# Fitting a Minibinder to a RES Domain

Our starting design was a minibinder of 92 residues, with three helices and a short C-terminal tail. Its target was a RES domain-containing protein from Desulfuromonadia.

Starting design: SRERQEEVYDIHEHIRDQMQEALEFAEKSSGYDPDTARFLRESLAEADRLLEEYEAARAAGDPARLEEAADRMADFNERVQDELLYIQQNWI

Target: MELYKLTALEFAHDLSGEGTRIHGGRWTPKGIPAIYTAESVALCALEILVRVPTPKMFSRNIIAVPDTASIETVSLDDLPTDWQLVESYDRLHSIGKSWAKRKDALLLKVPSAVVSGEGWNYIINPLHPEIAMVEIKDTAPFCLDHRLFKNNR

Co-folded model of the target and the binder:
């Protein structure tokens, strides 16, 4: 299967999960390395658009994961109603921390917050034994269409 | 130009709001990060100084001073946006 990530150009080939280990993420607390990806470039683009007010150049990375890779799925039915809000981050971190420590699955499949669960993010555990089968298949320059930004008319 | 100056100002206010939100989050989370909080506090203080100079130049009606203030603000916006994206990219 193919997963997608937009990164700064200097991180185009990085599978360490170091940025997430340093700063944390929605599903994993600081101190746990993890690689956050999306099911499509379009979903990656939406995630950038909520933070970045002007066009920027990224590396679009295609990450190949074997179809046999182990996957643990978080269902919306198992989440509190306010799962997208700050008040739920401790609950989400408990889920991600447990997944990362158990190493039962290479991937944590989670609802996408930017589209209110109508799509998927996949978090890769760089410390899972199956990580040896994960590779960056392709990288290319990527910039969001300038018409997506507030002051472009 | 005035259009550029207004755009830089609007981006600056957006980034300032984003930093304030990130600082509040860092202070509320179970995983407080003192290095990130220090970066955000220092950057917010710099943002305030840049805004004060921009407003002073605007109030003085000094076009060259205003353009210089907008340039400094634009440089700040770019540097901070890159770091904020790195900090926040996986929280979206």
């Amino acid at each position: 299967m193919e997963l997608y990530k937009l990164t700064a150009l200097e991180f185009a080939h990085d599978l360490s999960g170091e940025g997430t280990r340093i700063h944390g993420g929605r599903w994993t607390p600081k101190g746990i390395p993890a690689i956050y990806t999306a099911e499509s470039v379009a979903l990656c683009a939406l995630e950038i658009l909520v933070r970045v007010p002007t066009p920027k150049m990224f590396s679009r990375n295609i990450i190949a994961v074997p179809d046999t890779a182990s996957i643990e799925t978080v269902s919306l039915d198992d989440l509190p109603t306010d799962w997208q809000l700050v008040e739920s981050y401790d609950r989400l971190h408990s889920i991600g921390k447990s997944w990362a420590k158990r190493k039962d699955a290479l991937l944590l499949k989670v609802p996408s917050a930017v589209v209110s669960g109508e799509g998927w993010n996949y978090i890769i555990n760089p410390l899972h034994p199956e990580i040896a089968m994960v590779e960056i298949k392709d990288t290319a320059p990527f910039c969001l269409d300038h018409r997506l930004f507030k002051n472009n008319r | 130009s005035r259009e550029r100056q207004e755009e830089v100002y609007d981006i600056h206010e957006h980034i300032r709001d984003q930093m304030q939100e990130a600082l509040e989050f860092a202070e509320k989370s179970s995983g407080y990060d003192p290095d990130t909080a220090r970066f955000l506090r220092e950057s917010l203080a710099e943002a305030d100084r840049l805004l004060e100079e921009y407003e002073a130049a605007r109030a003085a009606g000094d076009p060259a001073r205003l353009e210089e203030a907008a340039d400094r603000m634009a440089d700040f916006n770019e540097r901070v946006q890159d770091e904020l994206l790195y900090i926040q990219q996986n929280w979206i």

The binder's first helix lay along target Arg51, Pro53 and Thr54. Its third helix stretched from target Lys56 to His23, and its tail met the backbone of target residues 23 to 26. Every structure here was a computed model, and every verdict on binding came from a calculation on that model, not from an experiment.

Each variant was made from the best design so far, the incumbent, and compared with it. All mutations were in the binder.

## The first helix and the nearby surface

We began with His14Phe and Lys28His. His14 had rested on target Pro53, while Lys28 had no consistent partner. The pair was predicted to bind better and became the incumbent. Phe14 spread across target Arg51, Val52 and Pro53, and His28 grazed target Val86 and Asp90. A nonpolar ring probably suited that stretch, although neither mutation was tested alone.

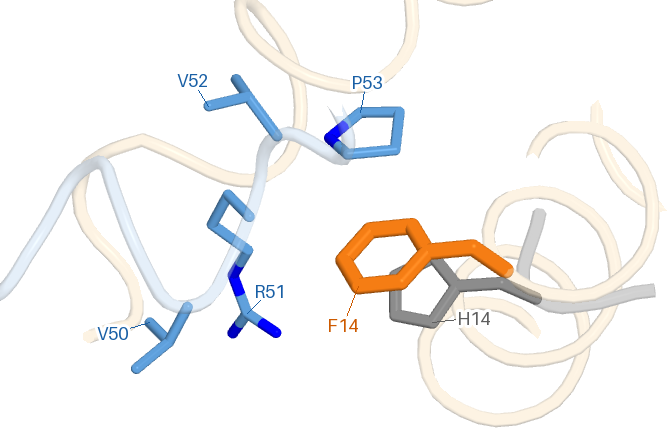
His14Phe beside target Val50, Arg51, Val52 and Pro53, with the old side chain gray, the new one orange and target residues blue. Each close-up shows one of several predicted models, with close polar atoms joined by dashes; the text follows the consensus of the predictions, so the two can differ.

Next came Thr36Phe with Asn90Val. Thr36, in the second helix, had hydrogen-bonded to target His23. Asn90, in the tail, had hydrogen-bonded to target Thr20 and the Arg26 backbone, and touched Tyr36. The calculation disfavored this variant. The binder shifted, Phe36 landed on target Arg51, and binder Ile11 left target Pro53 and Thr54. Val90 kept the backbone bond, but the bonds to His23 and Thr20 were gone, which may have loosened the original seating.

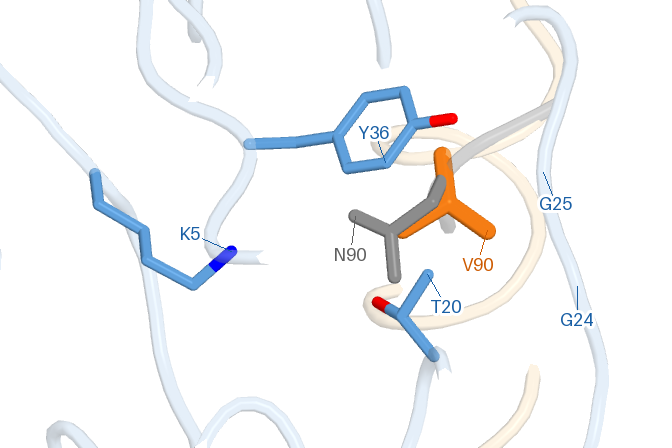
Asn90Val with target Lys5, Thr20, Gly24, Gly25 and Tyr36.

Tyr9Phe removed a hydroxyl from a first-helix residue with no lasting target contact. The ranking was essentially unchanged, so Tyr9 stayed. Phe9 found no partner either, which likely explained the indifference, though a salt bridge between binder Glu21 and target Arg51 dropped out.

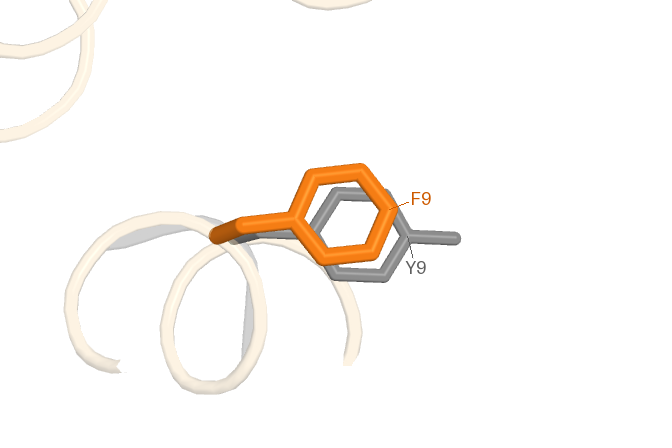
Tyr9Phe, with no target residue near enough to be drawn.

Phe25Ile altered a first-helix residue that had leaned on target Val86 and Tyr89. It was predicted to strengthen binding and was carried forward. Ile25 touched only Tyr89, while the backbone of binder Trp91 traded its hydrogen bond to target Arg26 for one to Arg51. Perhaps the smaller hydrophobic group let the binder settle more comfortably, but the contacts alone gave no clear reason.

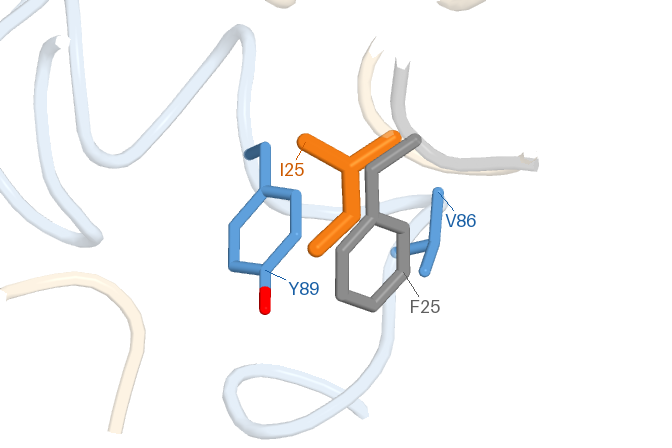
Phe25Ile with target Val86 and Tyr89.

Asp33Arg reversed the charge of a loop residue lying against target Lys30. This variant ranked lower. Arg33 touched target Ile22 as well as Lys30, and the Trp91 backbone bond returned to target Arg26. Placing a positive charge beside a lysine plausibly cost more than the added contact gave.

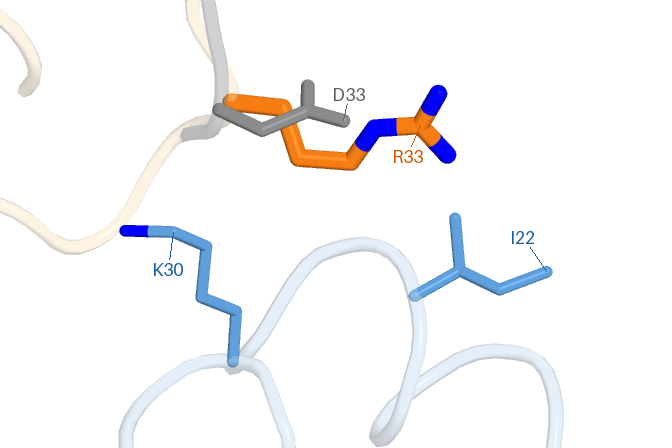
Asp33Arg with target Ile22 and Lys30.

## The third helix and its surroundings

Leu85Arg and Ile87Val arrived together. Leu85 had nestled among target Arg51, Val52, Lys56 and Phe58, and Ile87 had rested on target His23. The variant was predicted to bind far worse. Arg85 only brushed target Ala8 and Arg51, Val87 scarcely reached His23, and binder Gln18 and Glu21 lost their polar bonds to Arg51. A positive charge probably fitted badly in a hydrophobic site flanked by basic residues, though the shorter Val87 may have shared the blame.

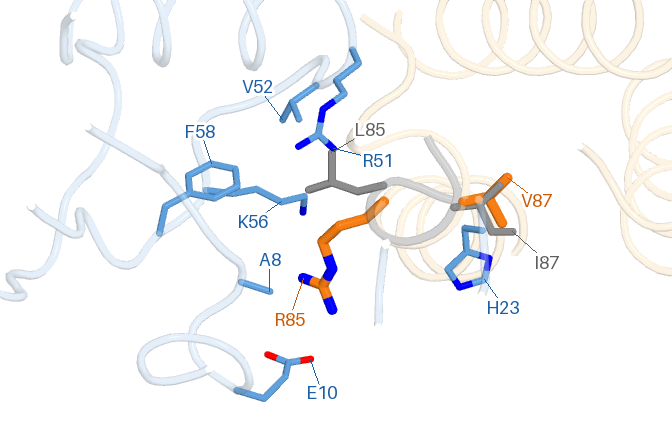
Leu85Arg and Ile87Val with target Ala8, Glu10, His23, Arg51, Val52, Lys56 and Phe58.

Gln81Trp with Ile87Phe introduced aromatic rings where Gln81 had touched target Pro53 and Ile87 had touched target His23. The pair was expected to reduce affinity. Trp81 reached target Val52 as well as Pro53, and Phe87 stayed on His23. Either ring may have been too bulky, but the contacts did not account for the decline.

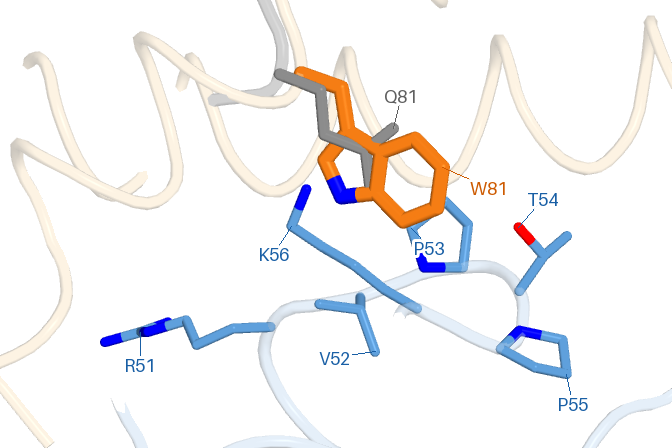
Gln81Trp with target Arg51, Val52, Pro53, Thr54, Pro55 and Lys56.

Ile87Thr changed that partner of target His23 on its own. It ranked below the incumbent. Thr87 still met His23, but binder Leu85, Tyr86 and Gln88 lost contact with target Val52, Gly19 and Arg51, respectively. With the valine and phenylalanine variants, this suggested that isoleucine's size and nonpolar shape helped seat the helix.

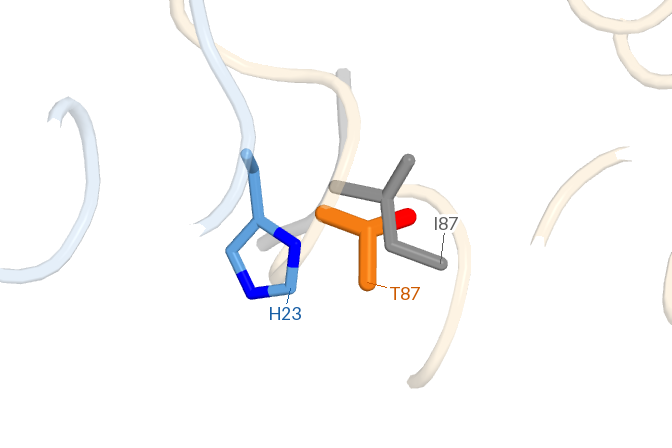
Ile87Thr with target His23.

Then came Ser30His and Asp82Gln. Ser30, in the loop after the first helix, had skimmed target Asp90 and His93, and Asp82 had formed a salt bridge with target Lys56. The combination was predicted to weaken binding. His30 hydrogen-bonded to target Asp90, but Gln82 had no stable partner. Losing the charge pair may have outweighed the new bonds, although the mutations were never separated.

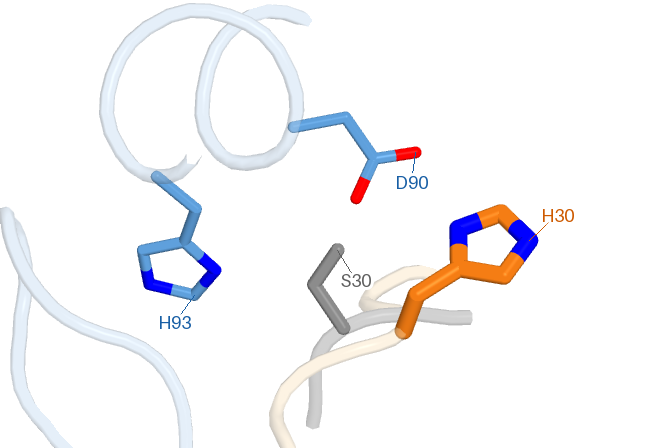
Ser30His with target Asp90 and His93.

## The C-terminal tail

Asn90Asp and Trp91His changed adjacent tail residues. Asn90 had engaged target Thr20, Arg26 and Tyr36. Trp91 had hydrogen-bonded to the backbone of target His23 and Gly24, and lain against Gly24, Gly25, Tyr89 and His93. The calculation favored the pair, making it the new incumbent. Binder Asp90 kept the old partners and added a salt bridge to target Lys5. His91 kept the bonds to the target backbone, let go of His93 and hydrogen-bonded to Tyr89. Better polar matching was the likely reason, with the credit belonging to the pair.

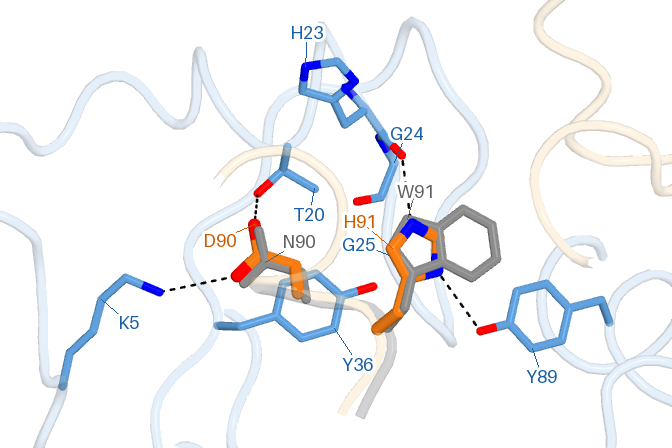
Trp91His and Asn90Asp with target Lys5, Thr20, His23, Gly24, Gly25, Tyr36 and Tyr89.

Asp90Asn with His91Arg revisited the partners of target Lys5 and Tyr89. This variant was predicted to bind worse. Asn90 lacked the salt bridge, Arg91 lacked the hydrogen bonds to target Gly24 and Tyr89, and binder His28 came away from target Val86. The tail seemed to prefer the acid and compact ring, though their separate contributions remained unknown.

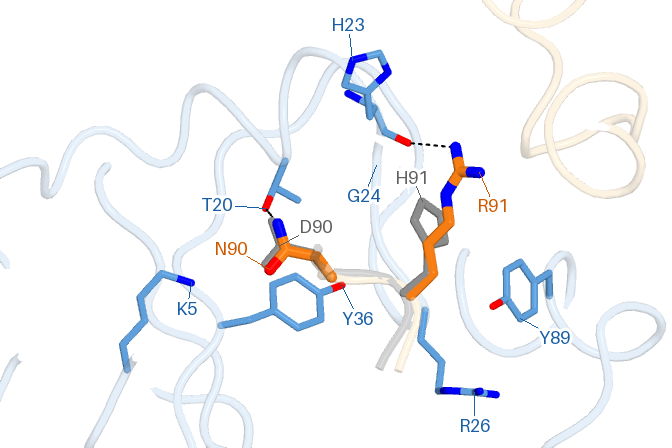
Asp90Asn and His91Arg with target Lys5, Thr20, His23, Gly24, Arg26, Tyr36 and Tyr89.

## The rim and the surface around target Arg51

Glu7Arg and Gly31Ser lay at the edges. Glu7, in the first helix, had glanced off target Thr54 and Asn151, and Gly31, in the following loop, off target His93. The variant ranked about level, and the incumbent stood. Arg7 brushed target Asn152 and Arg153, while Ser31 brushed target Tyr89 and His93. Such faint contacts presumably counted for little.

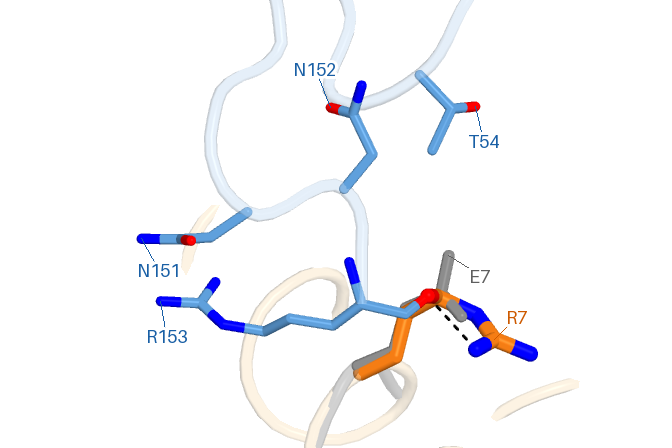
Glu7Arg with target Thr54, Asn151, Asn152 and Arg153.

Gln88Met replaced a third-helix residue that had lain against target Arg51. Predicted binding held roughly steady, so Gln88 remained. Met88 kept that contact and added a hydrogen bond through its backbone, while binder His28 lost its bond to the backbone of target Val86. Gains and losses may have cancelled.

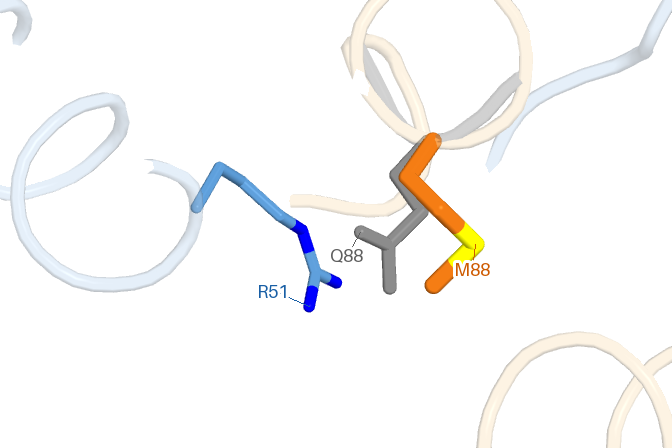
Gln88Met with target Arg51.

Gly31Ser was also tried alone, at the loop position that had grazed target His93. The calculation showed no real preference, and glycine stayed. Ser31 made no persistent contact, consistent with a position that contributed little in either variant.

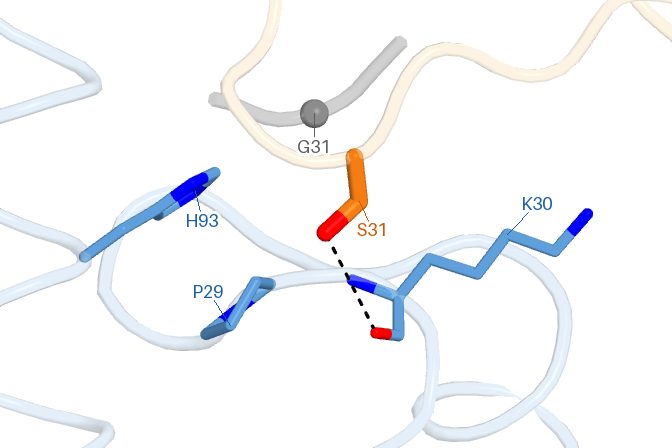
Gly31Ser with target Pro29, Lys30 and His93.

Glu21Trp was paired with Gln81Ile. Glu21, in the first helix, had formed a salt bridge with target Arg51, and Gln81 had touched target Pro53. The pair was disfavored by the calculation. Trp21 lay against target Arg51 and Val86, and Ile81 stayed on Pro53. The missing salt bridge was a possible cause, but it had also vanished with Tyr9Phe at no evident cost. The tryptophan's bulk or the change at position 81 could equally have mattered.

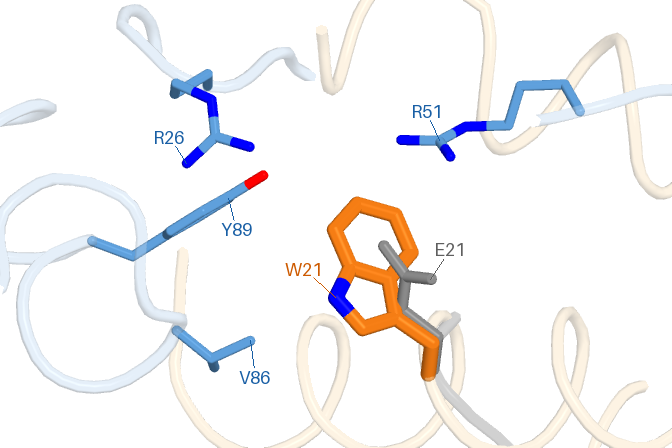
Glu21Trp with target Arg26, Arg51, Val86 and Tyr89.

## The whole interface

The best design carried His14Phe, Phe25Ile, Lys28His, Asn90Asp and Trp91His. It ranked far higher than the start, and its interface was predicted with confidence.

Final design: SRERQEEVYDIHEFIRDQMQEALEIAEHSSGYDPDTARFLRESLAEADRLLEEYEAARAAGDPARLEEAADRMADFNERVQDELLYIQQDHI

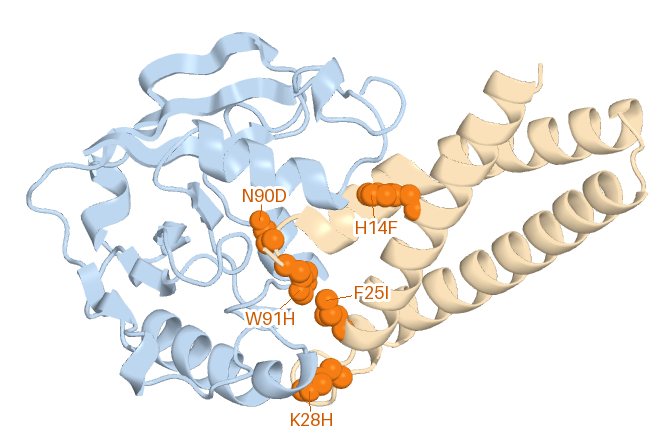
The final complex, with the target pale blue, the binder pale orange and side chains that differ from the start as orange spheres.

So what did this target want? The predictions favored hydrophobic side chains along target Arg51 to Phe58, with binder Phe14 over Pro53 and Leu85 beside Val52 and Phe58. They also favored Ile87 against target His23, where Tyr86 sat too, and isoleucine over phenylalanine at position 25, against target Tyr89.

Around these, the preferred design set acids opposite basic residues: binder Asp33, Asp82, Asp90 and Glu21 faced target Lys30, Lys56, Lys5 and Arg51, respectively. Binder His91 hydrogen-bonded to the target's glycine-rich loop and Tyr89, and His28 to the backbone of target Val86. Most of these choices were tested only in pairs, while positions 7, 9, 31 and 88 tolerated the changes tried.

The calculations argued against arginine at binder position 33 and threonine at 87. Less directly, they argued against arginine at 85 or 91, stripping the polar groups from 36 and 90, and adding large rings simply to touch more of the target.